# Designing a minibinder against CymR

The target is the HTH-type transcriptional regulator CymR from Verrucomicrobiota.

Target sequence: MKISVKVDYACRVMAELARLDGSGELAQIEHLARTEAVPANFLAQILGKLRTHGLIISRRGNLGGYKLSRPPEEISLYDIMVATEGDCLGLSGNFQGQSGRRLKQVWSEVRAALADKVKSYTLDQIAAKNPSEMYYI

Starting binder sequence: MRRLTKEELRELIREAVKISKNVYQAAYNFMDLLEDLGQDDDDKLTNEYFKFFDKEYEEVKNE

A model of the two together, with the target as the first chain:
């Protein structure tokens, strides 16, 4: 498995939105770009995919901004990966020949375990808040 | 549903720049226009469109 640059950028953007989720404010695109060091062209494409896949809500124009569509604990790393890259855990072999059926079964089990693992990580776990700030409340 | 021409892309970039304060907003508004035209389903195609955007943005902004 290879984590693409777009998936990395998408996870960073979603983590920042999760940190801001309790504020009620829409995050501005310029803020996301600067805070998470995401180039403009990638950020535009990523935000489009995240919106189209229902992970964020956005508003067009000068006063536009972004927020999560649902609580961070309801959005998994898997959701972000699928929204950004589609089925990036898919099996690409043709699984032919005498061993094909068994190898397909083996790789499907490995894929399922990997999928379960990435589904187990939610945005609230990824977007750890500043620990010192949490301890003052 | 076919590829946009360079002239069509440049016109979309002009529209995006017109309503944007900076390159981040312009890139997002350009992507939004591509989505409205159904041009967003293919990552290779959108990557090509954004390579063109990157080349043309400064010239269009300064028109």
């Amino acid at each position: 498995m290879k984590i693409s640059v777009k998936v990395d950028y998408a996870c960073r953007v979603m983590a920042e939105l999760a940190r801001l989720d309790g504020s009620g404010e829409l995050a501005q695109i310029e803020h996301l770009a600067r805070t998470e060091a995401v180039p403009a062209n990638f950020l535009a494409q990523i935000l489009g995919k995240l919106r189209t896949h229902g992970l964020i809500i956005s508003r067009r124009g000068n006063l536009g901004g972004y927020k999560l569509s649902r609580p961070p604990e309801e959005i998994s790393l898997y959701d972000i990966m699928v929204a950004t890259e589609g089925d990036c855990l898919g099996l690409s072999g043709n699984f032919q020949g005498q061993s094909g059926r068994r190898l397909k079964q083996v790789w499907s089990e490995v894929r399922a375990a990997l999928a379960d693992k990435v589904k187990s990580y939610t945005l609230d776990q990824i977007a750890a808040k500043n620990p010192s700030e949490m301890y003052y409340i | 549903m076919r590829r946009l021409t360079k002239e069509e892309l440049r016109e979309l970039i002009r529209e995006a720049v017109k309503i944007s304060k900076n390159v981040y907003q312009a890139a997002y508004n350009f992507m939004d226009l591509l989505e409205d035209l159904g041009q967003d389903d293919d990552d290779k195609l959108t990557n090509e469109y954004f390579k063109f955007f990157d080349k043309e943005y400064e010239e269009v902004k300064n028109e």

Every structure and binding outcome here is computed, and none comes from a measurement.

## Around target Glu30, Ala40 and Asn41

What happens with binder Tyr24 to Phe and Ala27 to Tyr? Tyr24 lies against target Ile29, Glu30, Ala33 and Ala40, and Ala27 also touches Ala40.

The variant is predicted to bind worse than the start, which remains the running best. It has no reliable docked position, so its contacts are unknown. A ring at position 27 may crowd Ala40, though the lost hydroxyl could also matter.

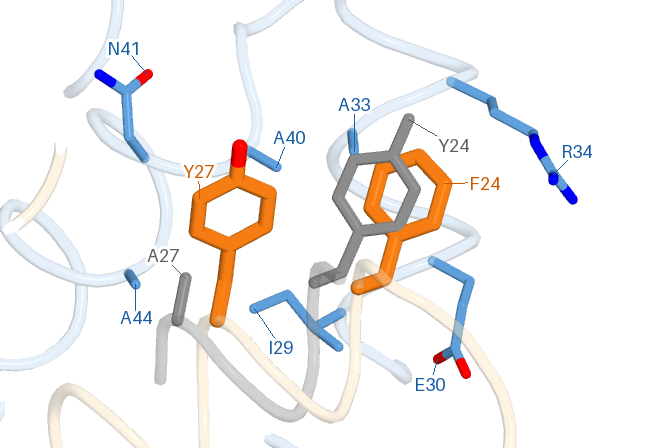
Tyr24 to Phe and Ala27 to Tyr, with old side chains gray, new ones orange, and target residues including Ile29, Glu30 and Ala40 blue. Here and below, any dashes link polar atoms that lie close in one sampled model; the text goes by what most predictions agree on, which may be fewer bonds.

How does the binder's loop take Lys21 to Arg and Asn22 to Asp? Lys21 has no consistent partner, while Asn22 hydrogen-bonds to target Glu30.

The pair comes out behind in the prediction. Its placement is uncertain, but Asp22 would plausibly replace a hydrogen-bond donor with a charge that repels Glu30.

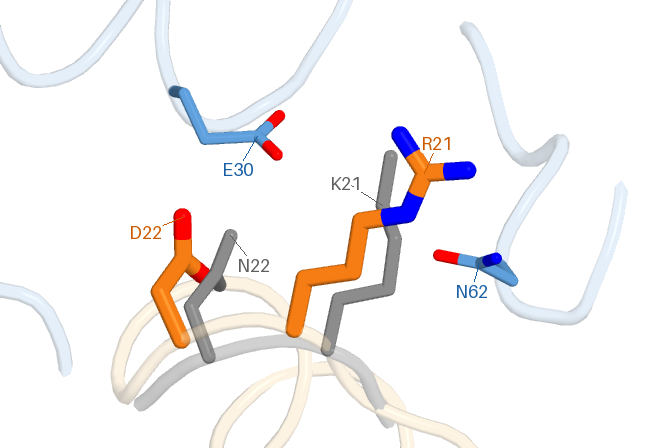
Lys21 to Arg and Asn22 to Asp, near target Glu30 and Asn62.

What follows from binder Tyr24 to Asp and Asp43 to Glu? Tyr24 covers the target patch around Ile29 and Ala33, and Asp43 forms a salt bridge with target Lys49.

The calculation strongly disfavors this variant, and no dependable complex emerges. Swapping a broad ring for a short acid beside target Glu30 seems costly, although the two substitutions cannot be separated.

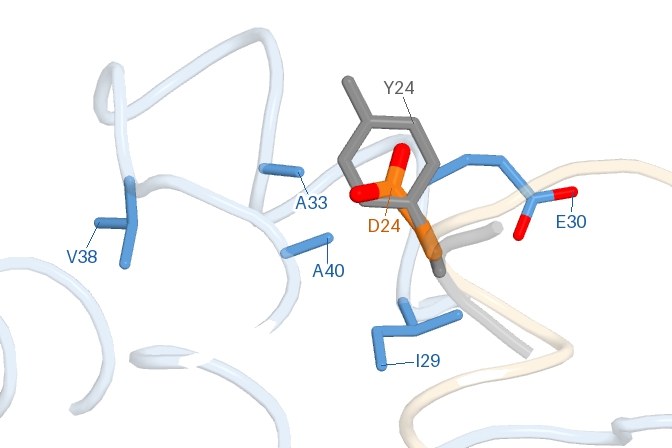
Tyr24 to Asp, with target Ile29, Glu30, Ala33 and Ala40.

Where do binder Lys21 to His and Asp54 to Thr lead? Only Asp54 has a steady contact, resting on target Asn41 and hydrogen-bonding to it.

Predicted binding is far worse, with no trustworthy arrangement to inspect. Threonine, branched and uncharged, may be unable to reproduce the bond to Asn41.

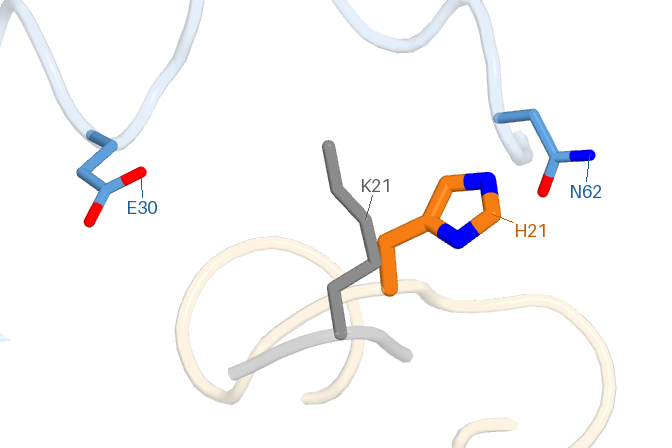
Lys21 to His, beside target Glu30 and Asn62.

What about binder Ala27 to Val and Asp54 to Arg? The original residues meet target Ala40 and Asn41, respectively.

Together they are computed to be highly unfavorable, and the binder cannot be placed with confidence. Both side chains grow, so either might overfill a close fit.

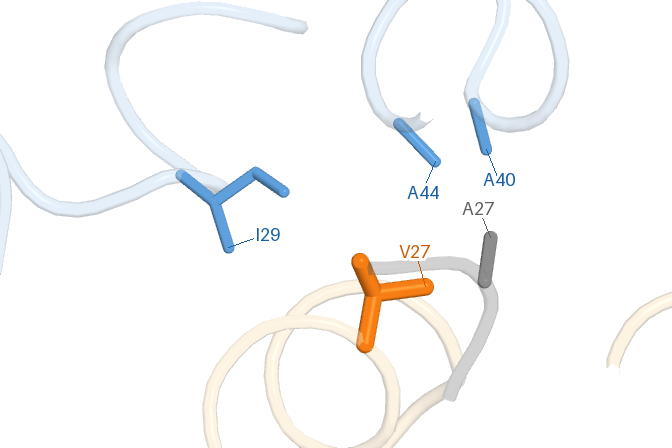
Ala27 to Val, facing target Ile29, Ala40 and Ala44.

## Along binder helices 3 and 2

How do binder Asn47 to Gln and Lys51 to Asp fare? Asn47 hydrogen-bonds to target Lys6, and Lys51 makes no lasting target contact.

This variant is predicted to bind better and becomes the running best. Gln47 hydrogen-bonds to target Gln45, while binder Thr46 shifts from bonding with Gln45 to packing against it. Asp51 finds no steady partner. Glutamine's longer reach may help, as may the charge reversal near a lysine-bearing surface.

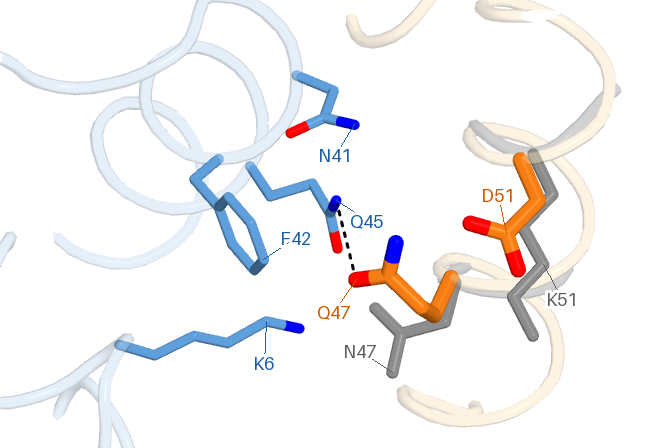
Asn47 to Gln and Lys51 to Asp, with target Lys6, Asn41, Phe42 and Gln45.

What is the effect of binder Asn29 to Phe with Asp54 to His? Asn29 only grazes target Asn62, whereas Asp54 bonds to target Asn41.

The variant falls far behind in the prediction and yields no credible binding geometry. Losing Asp54 is again a suspect, though the added phenylalanine could contribute.

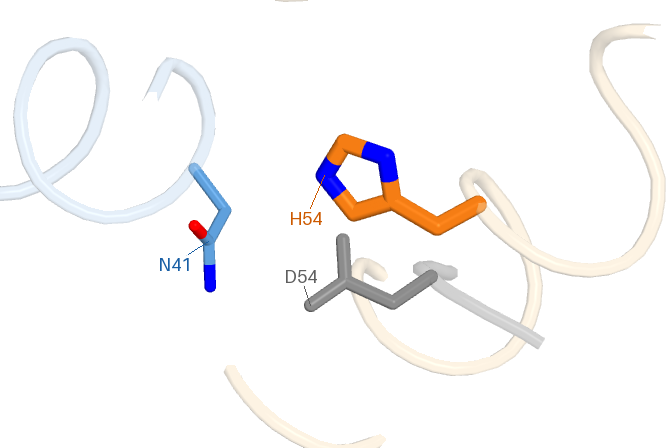
Asp54 to His, next to target Asn41.

What if an amide and an acid trade roles, through binder Gln25 to Asp and Asp54 to Asn? Gln25 hydrogen-bonds to target Glu30 and touches Asn62, and Asp54 pairs with target Asn41.

The exchange is predicted to be very harmful, leaving the contacts unresolved. Asp25 probably repels Glu30, and neutral Asn54 may be a weaker hydrogen-bond acceptor than aspartate.

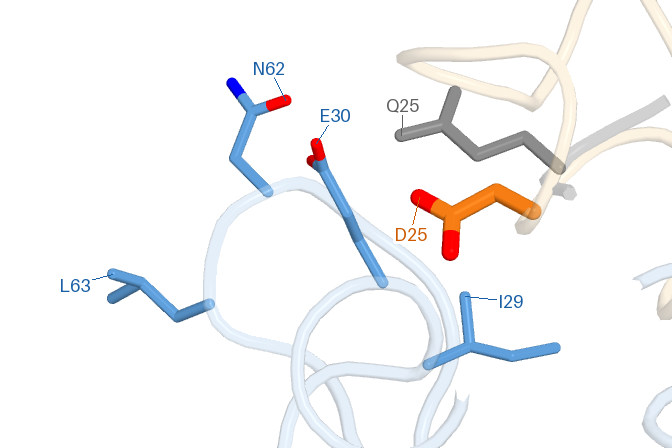
Gln25 to Asp, among target Ile29, Glu30 and Asn62.

What does binder Asp43 to Tyr do on its own? The aspartate is salt-bridged to target Lys49.

This single substitution is heavily disfavored by the calculation. No reliable pose results, but the likely cost is the lost charge pair, perhaps compounded by the ring's bulk.

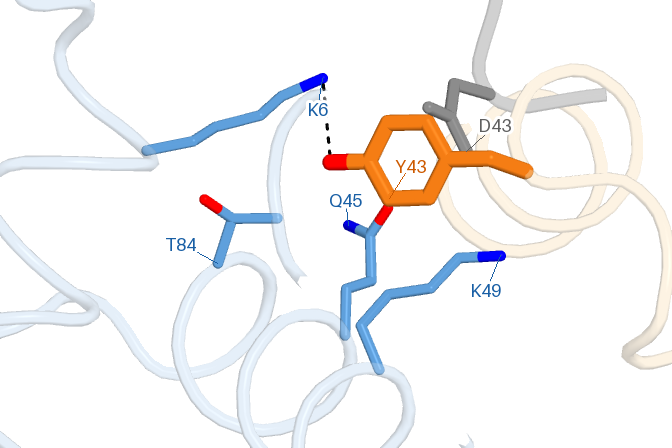
Asp43 to Tyr, with target Lys6, Gln45, Lys49 and Thr84.

## Around target Tyr66, Arg51 and Ala44

How does binder Tyr28 to Ser turn out? The tyrosine sits against target Ile29, Leu47 and Tyr66.

Serine comes out ahead in the prediction and is carried forward. It hydrogen-bonds to Tyr66, and binder Asp32 gains a salt bridge with target Arg51. The rigid ring may have fitted awkwardly, keeping that charge pair apart.

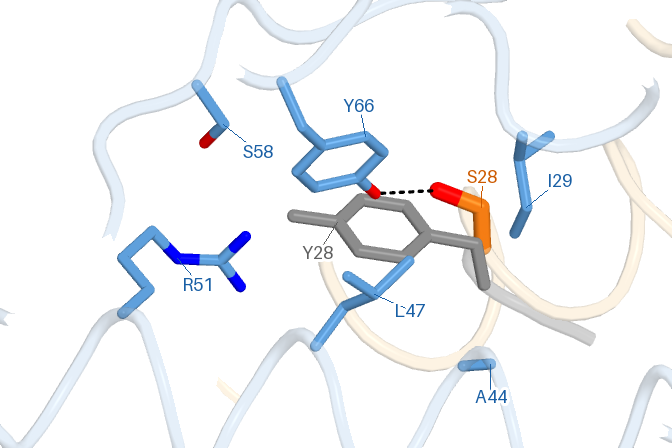
Tyr28 to Ser, near target Ile29, Leu47, Arg51 and Tyr66.

What comes of binder Asp32 to Gln? Besides its bridge to target Arg51, Asp32 leans on target Arg60.

The substitution is computed to be unfavorable. Gln32 touches both arginines and hydrogen-bonds to Arg60, and binder Lys21 reaches target Asn62, but the salt bridge is gone. Neutral contacts apparently do not repay the lost charge here.

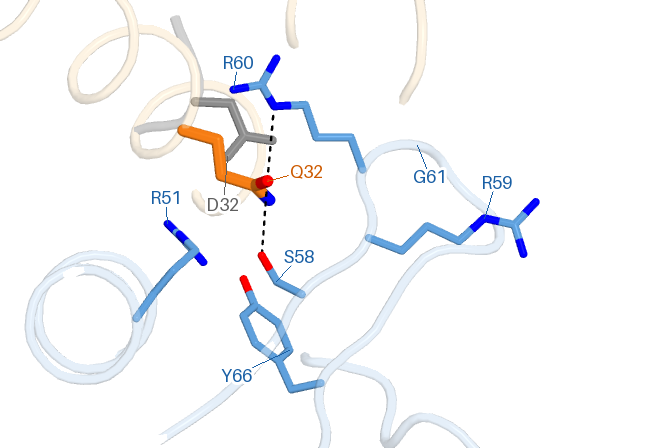
Asp32 to Gln, beside target Arg51 and Arg60.

How does the design respond to binder Ile19 to Glu and Glu35 to Met? Ile19 brushes target Asn62, and Glu35 forms a salt bridge with target Arg51.

The calculation favors the pair, and both join the running best. Glu19 makes a backbone hydrogen bond with Asn62, while Met35 lies over target Gly48 and Arg51. With binder Asp32 available to pair with Arg51, packing may serve position 35 better than a second acid, though neither substitution is tested alone.

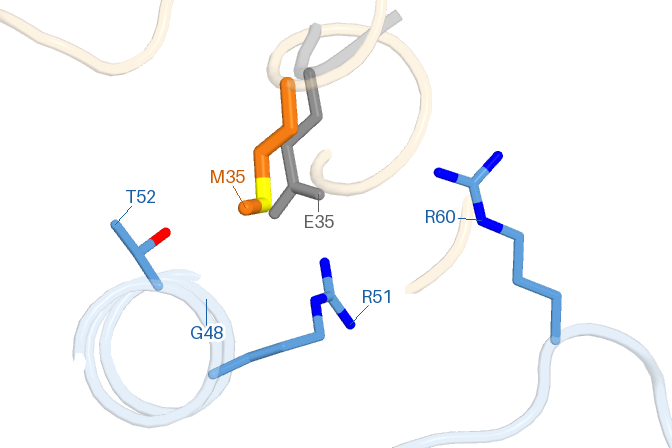
Glu35 to Met, with target Gly48, Arg51 and Thr52.

What results from binder Met31 to Phe? The methionine rests on target Ala44 and Gln45.

This variant is predicted to bind much worse. Phe31 touches target Gln45 and Gly48 but leaves Ala44. Binder Met35 also loses its packing, and binder Gln25 its bond to target Glu30, suggesting that the stiff ring displaces the helix.

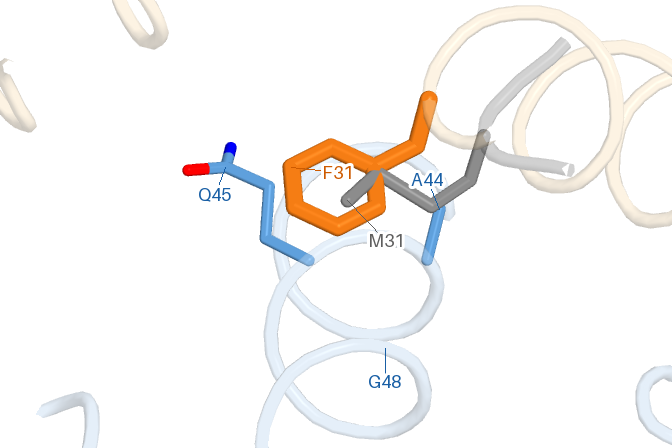
Met31 to Phe, opposite target Ala44, Gln45 and Gly48.

## Across the target face from Glu30 to Thr52

What do binder Gln25 to His and Phe50 to His bring? Gln25 bonds to target Glu30, and Phe50 spans target Asn41, Ala44 and Gln45.

The prediction puts this variant far behind. His25 keeps the Glu30 bond and adds packing against target Ile29 and Asn62, which binder Lys21 now touches too. His50, however, retains only Gln45, making reduced coverage there the likelier cause.

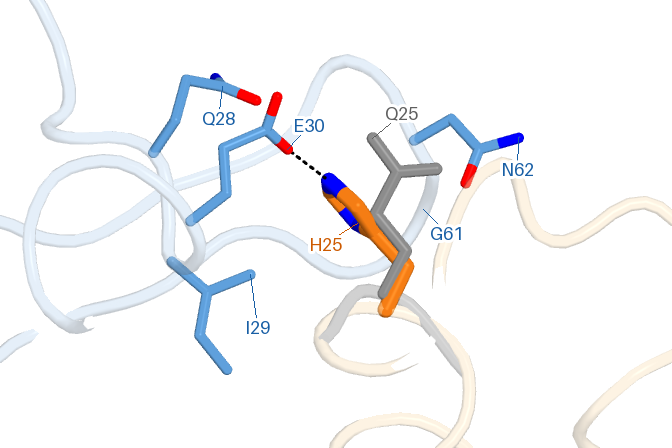
Gln25 to His, near target Ile29, Glu30 and Asn62.

How do binder Asn22 to Asp and Gln25 to Asp behave together? Both amides hydrogen-bond to target Glu30.

The combination is computed to be strongly unfavorable. Asp22 puts its negative charge close to Glu30, and Asp25 has no stable contact. Binder Ala27 also leaves target Ala40, and binder Asp32 parts from target Arg60, so local repulsion may unsettle the wider interface.

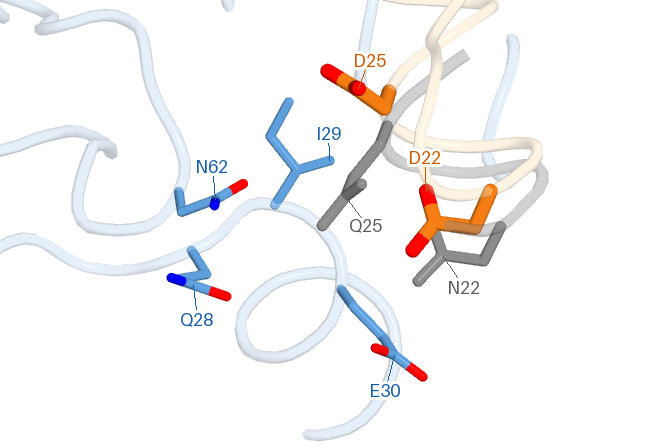
Asn22 to Asp and Gln25 to Asp, around target Gln28, Ile29 and Glu30.

What happens with binder Met35 to Gln? The methionine covers target Gly48 and Arg51.

The substitution is predicted to be harmless but no real gain, so Met35 stays. Gln35 still touches Gly48 and hydrogen-bonds to its backbone and to target Arg51 and Thr52, while binder Gln25 loses its bond to target Glu30. These gains and losses may roughly cancel.

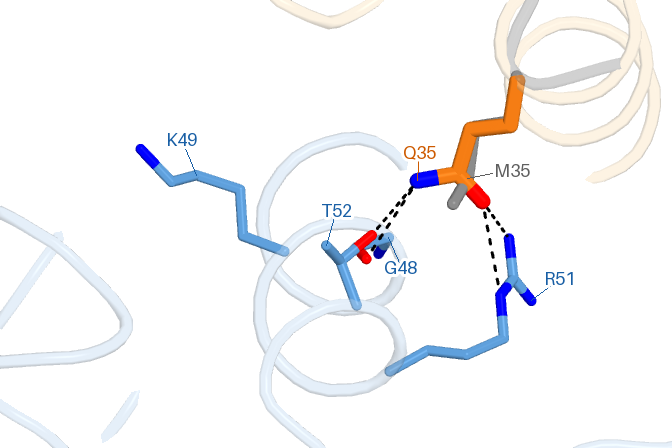
Met35 to Gln, alongside target Gly48, Arg51 and Thr52.

Where does binder Ser28 to Met lead? The serine touches target Ile29 and hydrogen-bonds to target Tyr66.

Methionine is predicted to bind better and is kept. It nestles among target Ile29, Ala44, Leu47 and Tyr66. A flexible nonpolar chain probably fills a space that serine leaves partly empty and that tyrosine fitted poorly.

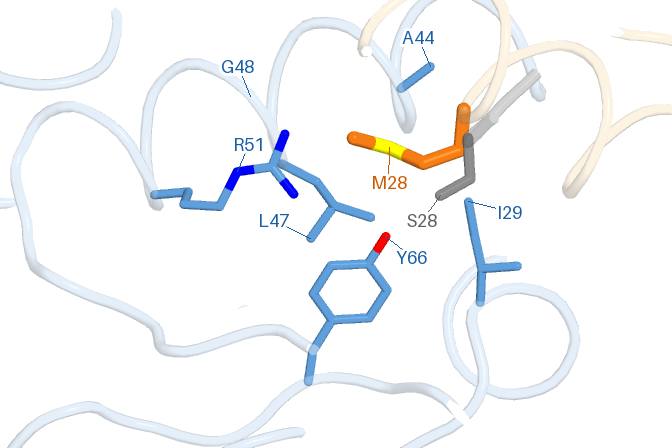
Ser28 to Met, among target Ile29, Ala44, Leu47 and Tyr66.

## The whole interface

The best design overall carries Ile19 to Glu, Tyr28 to Met, Glu35 to Met, Asn47 to Gln and Lys51 to Asp. It is predicted to bind far better than the start, with a confidently modelled interface.

Final binder sequence: MRRLTKEELRELIREAVKESKNVYQAAMNFMDLLMDLGQDDDDKLTQEYFDFFDKEYEEVKNE

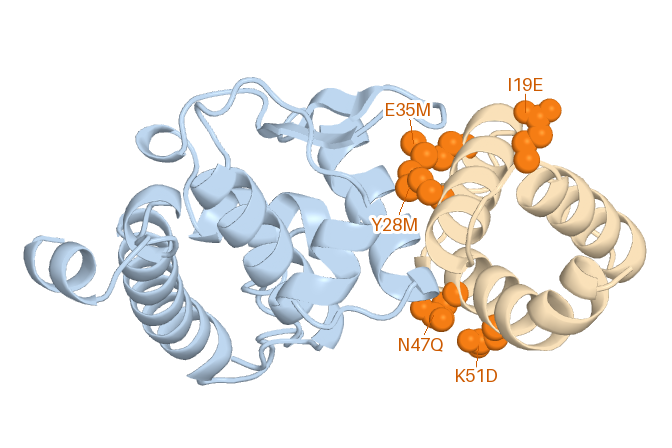
The final complex, with the target pale blue, the binder pale orange and side chains that differ from the start as orange spheres.

The predictions favor a closely fitted, largely nonpolar center. Binder Val23, Tyr24 and a small Ala27 gather at target Ala40, Met28 fills the space by target Leu47 and Tyr66, and Met31 and Phe50 cover target Ala44 and Gln45. At positions 28 and 31, flexible methionine is preferred to the aromatic rings tried.

Around that center, they favor complementary polar groups: donors at binder positions 22 and 25 for target Glu30, acids at 32 and 36 for the target's Arg51 and Arg60 patch, and Asp43 for target Lys49. Binder Gln47 bonds to target Lys6 and Gln45 in the final model, and position 35 accepts Met or Gln. Binder Asp54 looks worth keeping for target Asn41, though it was only ever replaced alongside another substitution.

The calculations argue against acids near target Glu30, against removing the charge at binder position 32 or 43, and, less directly, against smaller polar replacements for binder Tyr24 or Phe50.